# Antibody substitutions against a Herbaspirillum DUF2513 protein

The target is a DUF2513 domain-containing protein from Herbaspirillum, and the sequence here may be just one domain of it.

Target sequence: MKRDKALMGEILKQLASFGTLYGDVEKIQSALPGQVAPEVILHHLRLLYDRGLAAVDMHNFWRVTDQGYDALEAGGDLFSKHDAPPPGHRGIDN

Its site spans helical residues, including L42, R46 and Y49, and a stretch from V56 to W62 in which a short loop, M58 and H59, joins two strands. The binder is an antibody Fv, with each chain numbered sequentially.

Starting design: VH: QVQLVQSGAEVKKPGASVKVSCKAFGYTFDAGSIHWVRQAPGQGLEWVGWIHPYLGLTRYAQKFQGRVTMTRDTSISTAYMELSRLRSDDTAVYYCARIGGSKTKSGYLYWGQGTMVTVSS VL: DIQMTQSPSSVSASVGDRVTIACQASQSVGNYLNWYQQRPGKAPQLLIYKASSLQSGVPSRFSGSGSGTDFTLTINSLQPEDFATYYCQQDFGDTVTFGGGTKLEIK

Modelled complex:
């Protein structure tokens, strides 16, 4: 499956928009423009994970990492840094 | 409909290793974690660890750190738990289990049938 | 490392009785506390998730309450099929811990 850098940025932005809540693939899909297949969303979540910009817990809930927020605050430059913090502990309330 | 089917019973000697498989059927795009839980005869439930089947991310109970390895083969929707340097108190039924989908988002809704591992000399 | 203390370890009761089982966490788990029923020779079955949410297909005589560190499973009007072992389980964060279990026996 091909990497779509614009989609990576949009997914990260949508995850950040959930505030203190985190997202699953279904919630992300509903927040994205157009009809993005769940498999495509999951592939791009994996790419964000590989870069340390997103993390996932044992409940399959996704969140933005501190480095992911740095990338968003820097105007969405997701590819300027390759050293990422370890996946973090989940702390989400419903 | 999600179903978890495990490999058959194993009899092992102390010092050996065992690898138990857990094949998932009815899996959707929801790649939630697979957990392993064991139960010694007449005893309670004990969590061993989890693996995220899509990412391969793992977390093990401290008691098993260094002796357990969890892996997966996403092409056949199968998770594996390997326990090494077996001893008699590893004799147990080993279950794989999965957290429920979008509605529950917590708790092991789906369980495999269990795999008996007997460690005896 | 969150310890789960479940009490009592066993209870004898009659059909029609109300039974209460307690579970205590060594630190707050919010509402990430689940309850299971296990019949002999079978895998556990989910009864209650997130402290108080009843899993689909579970009879309404089962209820869960509590948050933080103190949780309760209640079975109202006990039925013959309810004689089993019950476990609480926390799934807060990246680790999982079970309580020691409560065996519910017929009097």
């Amino acid at each position: 499956m091909k990497r779509d850098k614009a989609l990576m940025g949009e997914i990260l932005k949508q995850l950040a928009s959930f505030g203190t809540l985190y997202g699953d693939v279904e919630k992300i899909q509903s927040a994205l423009p157009g009809q993005v297949a769940p498999e495509v969303i999951l592939h791009h979540l994996r790419l964000l994970y590989d870069r340390g910009l997103a993390a996932v817990d044992m409940h399959n809930f996704w969140r933005v990492t501190d480095q992911g927020y740095d990338a968003l605050e820097a105007g969405g430059d997701l590819f300027s840094k390759h050293d990422a913090p370890p996946p973090g502990h989940r702390g989400i309330d419903n | 409909q999600v179903q978890l089917v495990q490999s058959g019973a194993e009899v092992k000697k102390p010092g050996a290793s065992v690898k138990v498989s857990c094949k998932a059927f009815g899996y959707t795009f929801d790649a939630g974690s697979i957990h392993w839980v064991r139960q010694a005869p007449g005893q309670g439930l004990e969590w061993v660890g989890w693996i995220h089947p899509y990412l391969g991310l793992t977390r093990y109970a401290q008691k098993f750190q260094g002796r357990v390895t969890m892996t997966r083969d996403t092409s056949i929707s199968t998770a594996y738990m390997e326990l090494s340097r077996l001893r008699s108190d590893d004799t147990a039924v080993y279950y794989c289990a999965r957290i429920g989908g979008s509605k529950t988002k917590s708790g092991y809704l789906y369980w495999g049938q269990g795999t008996m591992v007997t460690v005896s000399s | 490392d969150i310890q789960m203390t479940q009490s009592p370890s066993s209870v004898s009761a009659s059909v029609g009785d109300r039974v209460t089982i307690a579970c205590q966490a060594s630190q707050s788990v919010g509402n990430y506390l689940n309850w299971y029923q296990q019949r002999p020779g079978k895998a556990p079955q989910l009864l209650i998730y997130k402290a108080s949410s009843l899993q689909s297909g579970v009879p309404s005589r089962f209820s869960g309450s509590g948050s933080g560190t103190d949780f309760t499973l209640t079975i109202n009007s006990l039925q013959p099929e309810d004689f089993a072992t019950y476990y609480c389980q926390q799934d807060f964060g990246d680790t999982v811990t079970f309580g020691g279990g409560t065996k519910l026996e017929i009097k």

Every structure and outcome below is computed rather than measured, with each effect coming from a comparison of predicted interfaces. Each round alters the running best, initially the starting design, for which the prediction finds no reliable position on the target.

## Round 1: What do heavy Y to D at position 54 and L to D at position 57 do?

The prediction stays about level, so the starting design is kept. These substitutions put two negative charges in place of an aromatic and an aliphatic side chain in CDR-H2, the second heavy-chain binding loop. Neither design docks reliably, leaving no contacts to compare.

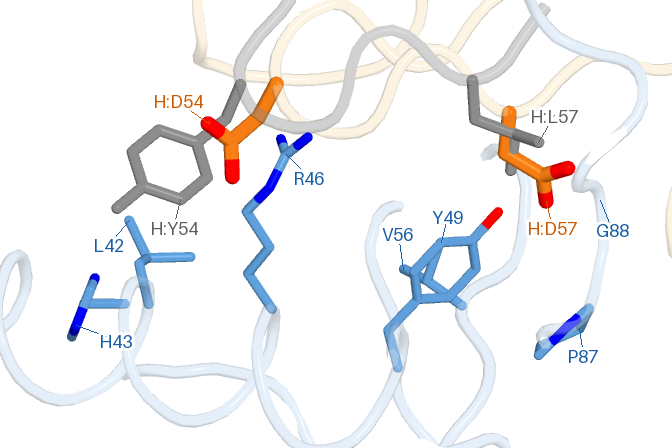
Heavy Y to D at position 54 and L to D at position 57 are shown with target L42, R46, Y49 and V56, with old side chains in gray, new ones in orange and target residues in blue. Each close-up shows one of several predicted models, with close polar atoms joined by dashes; the description keeps to bonds found in a majority of the models.

## Round 2: How do heavy L to H at position 55 and light V to Y at position 96 fare?

This pair comes out behind in the prediction and is dropped. CDR-H2 becomes more polar while CDR-L3 gains a bulky ring. With the antibody's placement still uncertain, contacts cannot say which change matters.

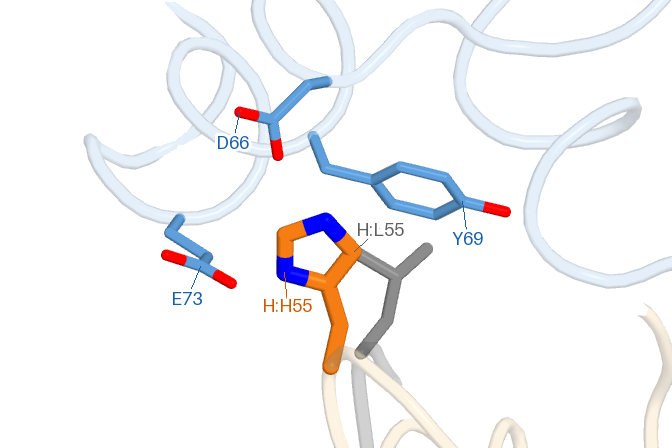
Heavy L to H at position 55 appears with target D66, Y69 and E73, with the earlier antibody overlaid on the variant's placement.

## Round 3: What happens with heavy G to Y at position 32?

The modelled interaction gets weaker, and glycine stays. Tyrosine adds a large side chain to CDR-H1 and restricts a backbone that glycine leaves flexible. Either might cost something, but there is no dependable structure to check against.

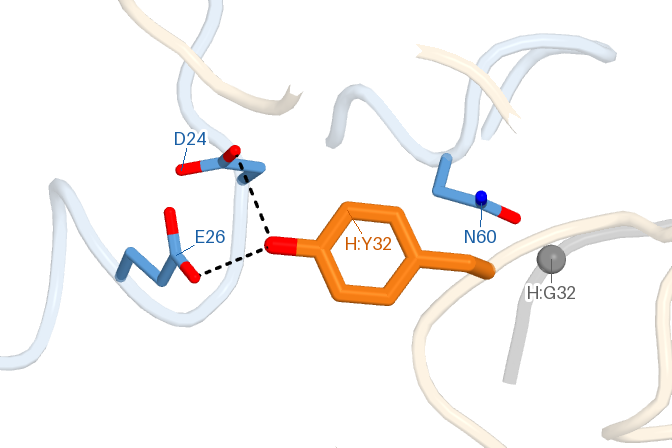
Heavy G to Y at position 32 is drawn with target D24, E26 and N60.

## Round 4: What comes of heavy F to L at position 29 and Y to L at position 54?

The variant comes out ahead in the prediction and becomes the running best, carrying both leucines forward. The antibody now takes a defined position. Heavy L54 rests against target L42 and R46, whereas heavy L29 has no consistent contact.

Leucine can pack against both another leucine and the hydrocarbon stem of an arginine. That makes heavy position 54 the likelier contributor, although this round does not separate the two substitutions.

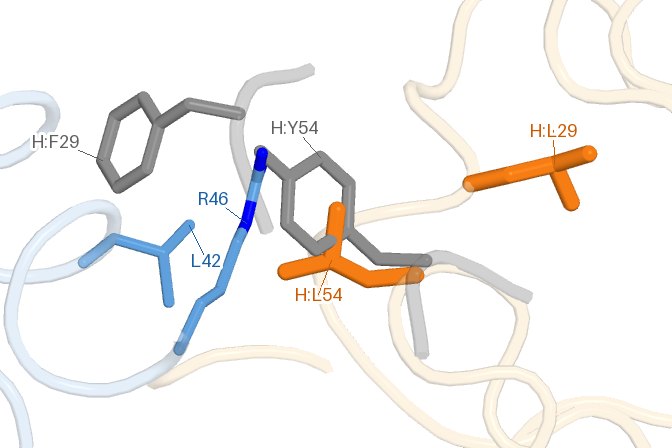
Heavy F to L at position 29 and Y to L at position 54 appear with target L42 and R46, with the earlier antibody superimposed on the variant's placement.

## Round 5: What is the effect of heavy L to Y at position 57?

It weakens the modelled interaction and is set aside. Heavy L57 only grazes target Y49 and V56, yet with tyrosine there the antibody loses its defined placement. A faint contact need not mean spare room, and the longer, rigid ring may not fit.

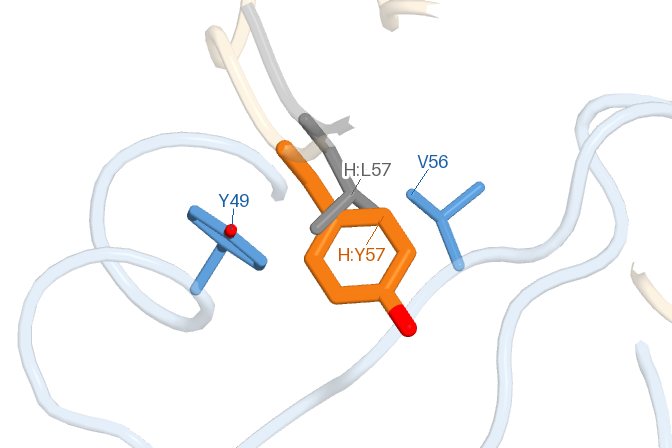
This close-up shows heavy L to Y at position 57 with target Y49 and V56.

## Round 6: Where do heavy S to Y at position 33 and light G to L at position 93 lead?

The design falls behind in the prediction, so neither is kept. Heavy S33 lies against target M58 and hydrogen bonds to its backbone, while light G93 brushes target M58 and H59. With both enlarged, the complex becomes uncertain. Crowding around the target loop is plausible, from either substitution or both.

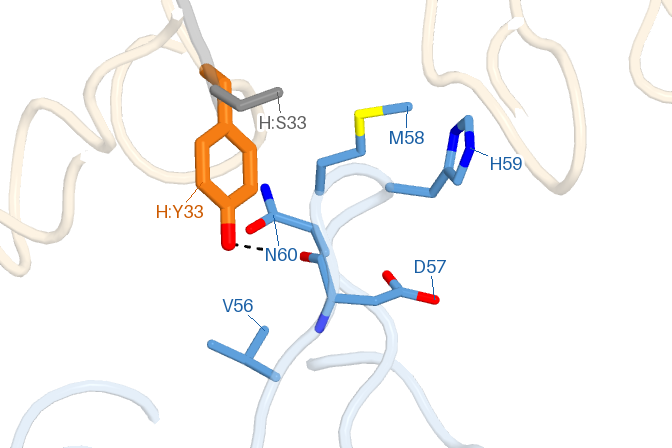
Heavy S to Y at position 33 is shown with the target stretch from V56 to N60.

## Round 7: What about heavy H to I at position 52 and light D to T at position 91?

The modelled interaction gets stronger, and both enter the running best. Heavy I52 keeps the histidine's packing against target V56 but gives up its hydrogen bond to target N60. Light T91 retains a backbone hydrogen bond to target H59 without the aspartate's packing.

Elsewhere, heavy L54 replaces heavy L55 against target W62, and heavy S33 and I99 stop packing against target M58. These contacts do not readily explain the gain.

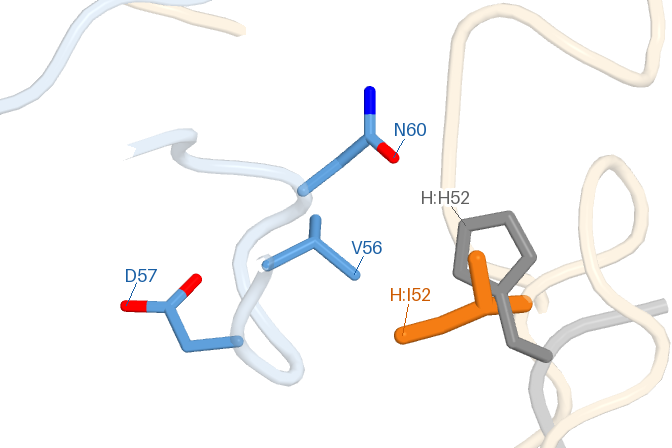
Heavy H to I at position 52 appears with target V56, D57 and N60.

## Round 8: What does light T to D at position 91 do?

Restoring aspartate comes out ahead in the prediction and is carried forward. Light D91 keeps the backbone hydrogen bond and again sits against target H59, whose ring may favor a nearby carboxylate. Heavy S33 regains its packing with target M58, and heavy A31 takes over from heavy L54 at target W62. Heavy A31's bond to target N60 and heavy I52's packing with target V56 are lost.

The running best now differs from the round 4 design only by heavy I52, so the previous gain appears to belong to the isoleucine.

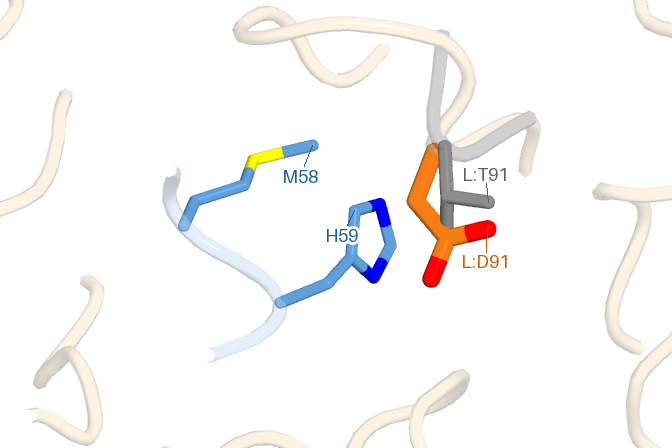
Light T to D at position 91 is drawn with target M58 and H59.

## Round 9: How do heavy A to S at position 31 and K to I at position 105 compare?

They finish about even with the running best in the prediction and are not adopted. Heavy S31 keeps alanine's contact with target W62 and adds hydrogen bonds to target N60 and W62. Heavy I105 merely skims target H59, where lysine has a backbone hydrogen bond, and it loses a salt bridge to target D24 and packing with target F61. Gains and losses may cancel.

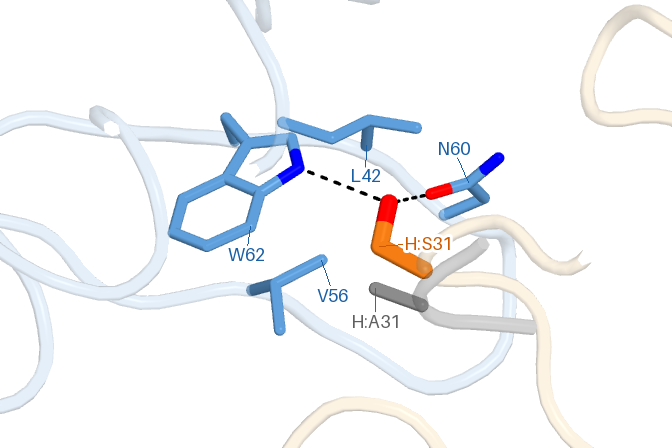
This view shows heavy A to S at position 31 with target L42, V56, N60 and W62.

## Round 10: What follows from light D to S at position 91?

The modelled interaction weakens, so aspartate remains. Like threonine, serine preserves the backbone hydrogen bond to target H59 but loses the packing, and heavy-chain contacts shuffle around target V56 and W62. Both small hydroxyl side chains trail aspartate, suggesting that its reach or charge suits this histidine.

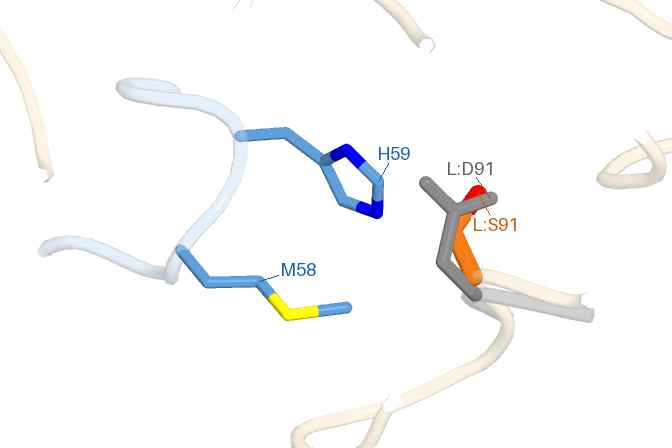
Light D to S at position 91 is shown with target M58 and H59.

## Round 11: What happens with heavy G to H at position 32?

Histidine comes out ahead in the prediction and joins the running best. Where glycine just reaches target N60, heavy H32 makes glancing contact with target D24, E26, H59 and N60.

The antibody also shifts. Heavy T28 gains a hydrogen bond to target E39, and heavy A31 leaves target W62 to pack against target V25 and form a backbone hydrogen bond to target N60. Heavy S33's packing with target M58 and heavy K105's bond to target H59 disappear. The benefit may lie in this repositioning. Tyrosine's setback in round 3 comes in a different background, but cautions against crediting bulk alone.

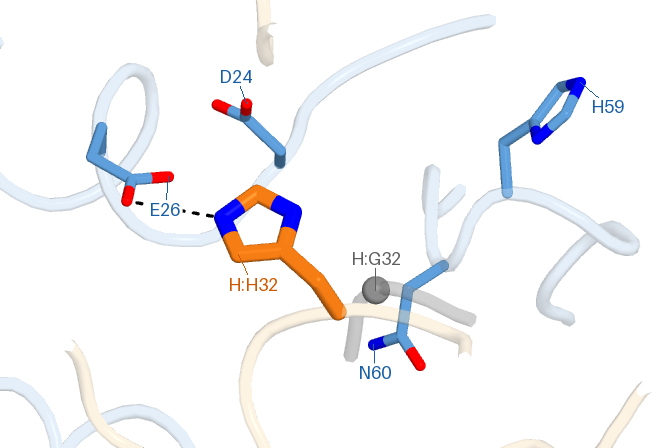
Heavy G to H at position 32 appears with target D24, E26, H59 and N60, with the earlier antibody overlaid on the variant's placement.

## Round 12: What do heavy L to F at position 54 and light D to V at position 91 do?

The modelled interaction gets much weaker, and the pair is dropped. Heavy F54 retains leucine's contacts with target R46 and W62 but loses target L42, which heavy D30 now meets. Light V91 lies against target H59 without aspartate's hydrogen bond. Heavy H35 and L55 also lose packing with target M58 and R46, respectively. A poorer fit against the helix, the missing polar partner, or both could be responsible.

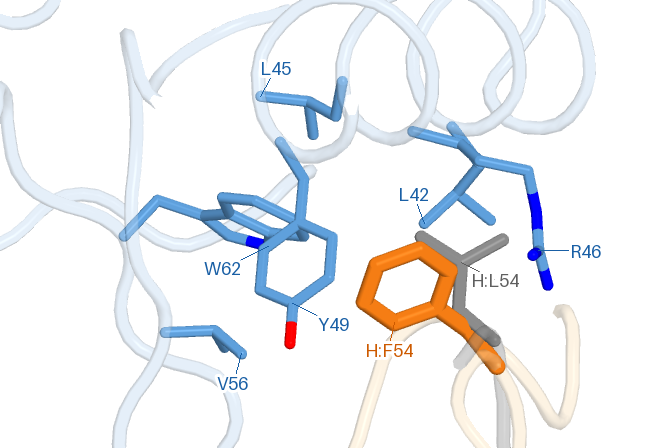
Heavy L to F at position 54 is drawn with target residues including L42, R46, Y49 and W62.

## Round 13: How do heavy L to T at position 54 and light Y to F at position 32 fare?

They land far behind in the prediction, leaving the running best unchanged. Heavy L54 nestles among target L42, R46 and W62, but the shorter, more polar threonine only brushes them. Heavy L57 also loses its packing with target Y49. Light position 32 has no consistent target contact with either ring, so the lost leucine is the likelier cause, though it is not tested alone.

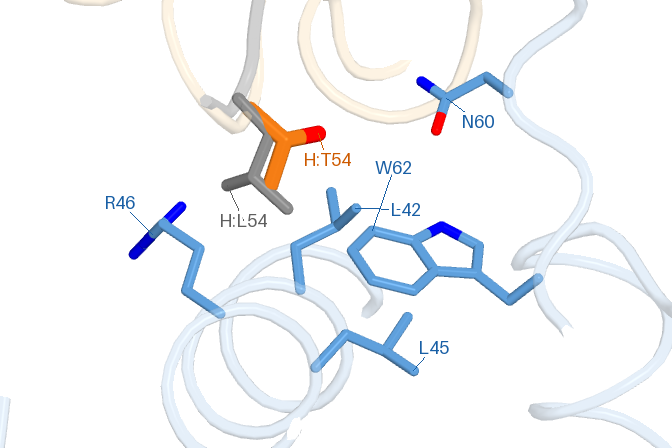
This close-up shows heavy L to T at position 54 with target L42, L45, R46, N60 and W62.

## Round 14: What is the effect of heavy L to F at position 29?

The modelled interaction is essentially unchanged, and leucine stays. Neither side chain holds a contact with the target. The antibody shifts, exchanging contacts such as heavy T28's hydrogen bond to target E39 for others, including a salt bridge from heavy K105 to target D24. This tolerance supports the inference that heavy L54 drives the gain in round 4.

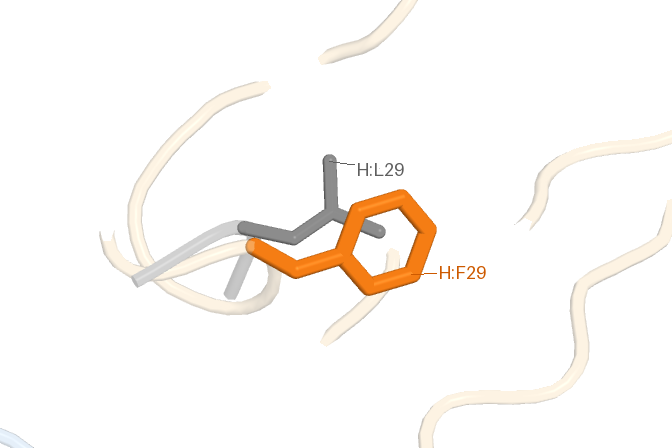
Heavy L to F at position 29 is shown with no target residue near enough to draw.

## Round 15: What comes of heavy T to G at position 104?

The prediction is roughly a tie, so threonine is retained. Heavy T104, in CDR-H3, has no regular target partner, and glycine only grazes target F61. As the antibody shifts, heavy H32 gains a hydrogen bond to target N60 while heavy A31 loses its own. The threonine side chain seems to contribute little.

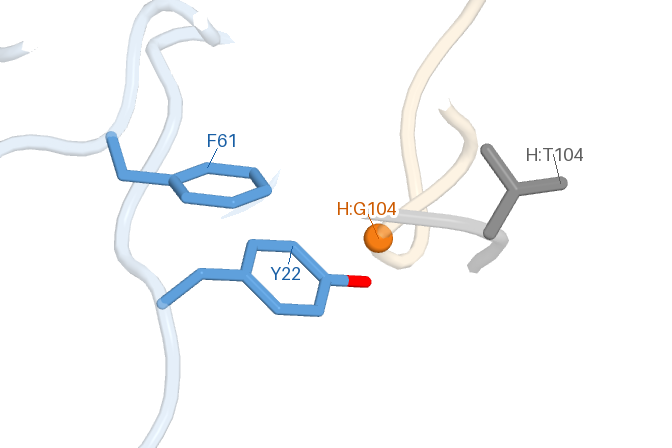
Heavy T to G at position 104 appears with target Y22 and F61.

## Round 16: What about light D to L at position 94 and V to K at position 96?

This variant comes out far behind in the prediction and is discarded. Light D94 just touches target M58, whereas leucine engages I92 and N94 at the target's C-terminal end. Light K96 still meets target M58, as valine does, but brings a charge beside that nonpolar side chain.

Meanwhile, heavy S33 loses its bond to the backbone of target N60, and heavy H35 and L57 lose packing with target M58 and Y49, respectively. The new peripheral contacts apparently cannot offset a disturbed center, though neither substitution can be singled out.

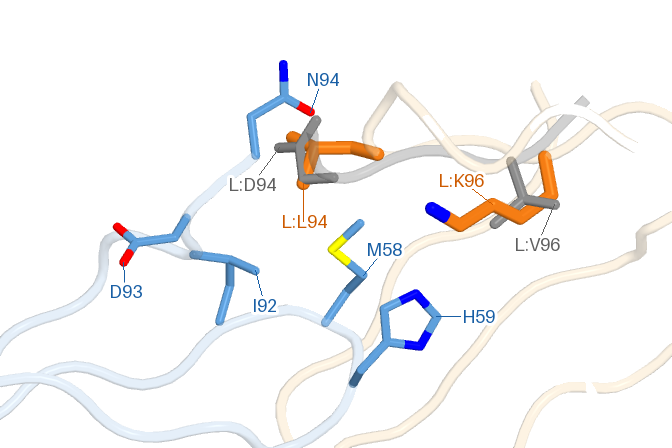
Light D to L at position 94 and V to K at position 96 are drawn with target M58, H59, I92, D93 and N94.

## Round 17: What does heavy S to R at position 33 do?

It makes the modelled interaction much weaker, and serine is kept. Heavy S33 sits against target H59 and hydrogen bonds to the backbone of target M58 and N60. With arginine, the antibody has no reliable placement. Serine's short hydroxyl suits a close approach to the backbone, which a long, charged side chain probably blocks. The tyrosine variant in round 6 fits the same need for a small residue.

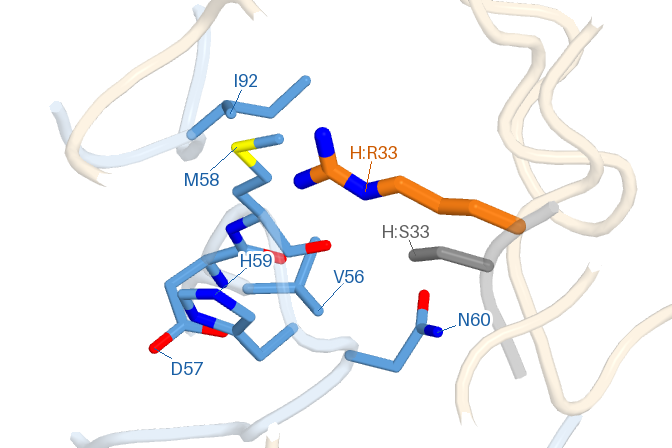
Heavy S to R at position 33 is shown with target V56 through N60 and I92.

## Round 18: Where do heavy L to W at position 54 and S to N at position 102 lead?

The pair ends up far behind in the prediction and is not retained. In the running best, heavy L54 fits against target L42, R46 and W62, and heavy S102 hydrogen bonds to target D24 through both backbone and side chain. The variant no longer docks convincingly. Tryptophan may be too large, asparagine may upset the hydrogen bonding, or both may contribute.

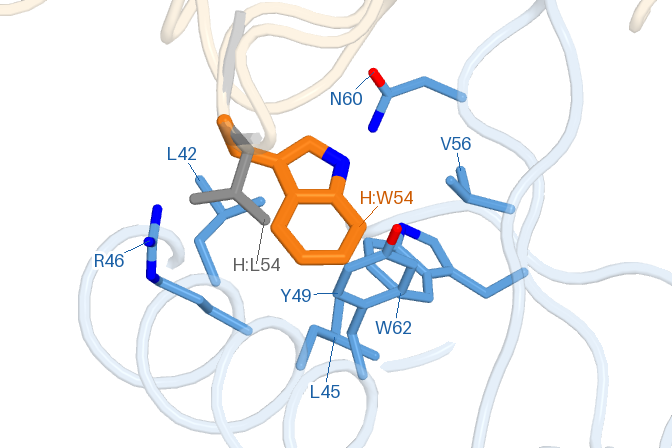
Heavy L to W at position 54 appears with target residues including L42, R46, Y49 and W62, with the variant overlaid on the earlier design's placement.

## The resulting design

The overall best is the round 11 design, which comes out far ahead of the start in the prediction and has a confidently modelled interface. Its substitutions are all in the heavy chain: F to L at position 29, G to H at position 32, H to I at position 52 and Y to L at position 54.

Final design: VH: QVQLVQSGAEVKKPGASVKVSCKAFGYTLDAHSIHWVRQAPGQGLEWVGWIIPLLGLTRYAQKFQGRVTMTRDTSISTAYMELSRLRSDDTAVYYCARIGGSKTKSGYLYWGQGTMVTVSS VL: DIQMTQSPSSVSASVGDRVTIACQASQSVGNYLNWYQQRPGKAPQLLIYKASSLQSGVPSRFSGSGSGTDFTLTINSLQPEDFATYYCQQDFGDTVTFGGGTKLEIK

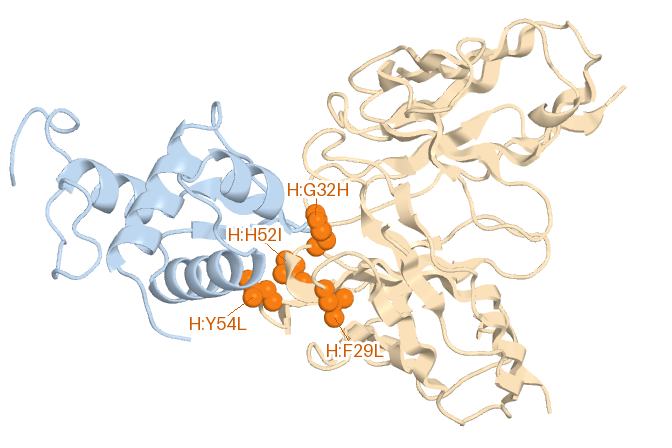
The whole final complex has the target in pale blue and the antibody in pale orange, with orange spheres marking the side chains that differ from the start.

## What this target wants from a binder

The predictions favor a close, polar fit along target residues M58 to N60. Small heavy S33 and its neighbor heavy H35 hydrogen bond to the target backbone, and light D91 partners target H59 better than serine or threonine does. Nonpolar packing surrounds them, with heavy W50 and light V96 against target M58, heavy I52 against target V56, and heavy I99 against target H59 and F61.

Beside the helix, they favor medium-sized aliphatic side chains: heavy L54 among target L42, R46 and W62, with heavy L55 and L57 against target Y49. Near the acidic target D24, they favor histidine over glycine at heavy position 32, while heavy S102 supplies hydrogen bonds. Heavy positions 29 and 104 tolerate the alternatives tried.

The predictions argue against bulk at heavy position 33 and tyrosine at heavy position 57. With less certainty, because the substitutions come in pairs, they also disfavor aromatic rings or threonine at heavy position 54 and a positive charge beside target M58.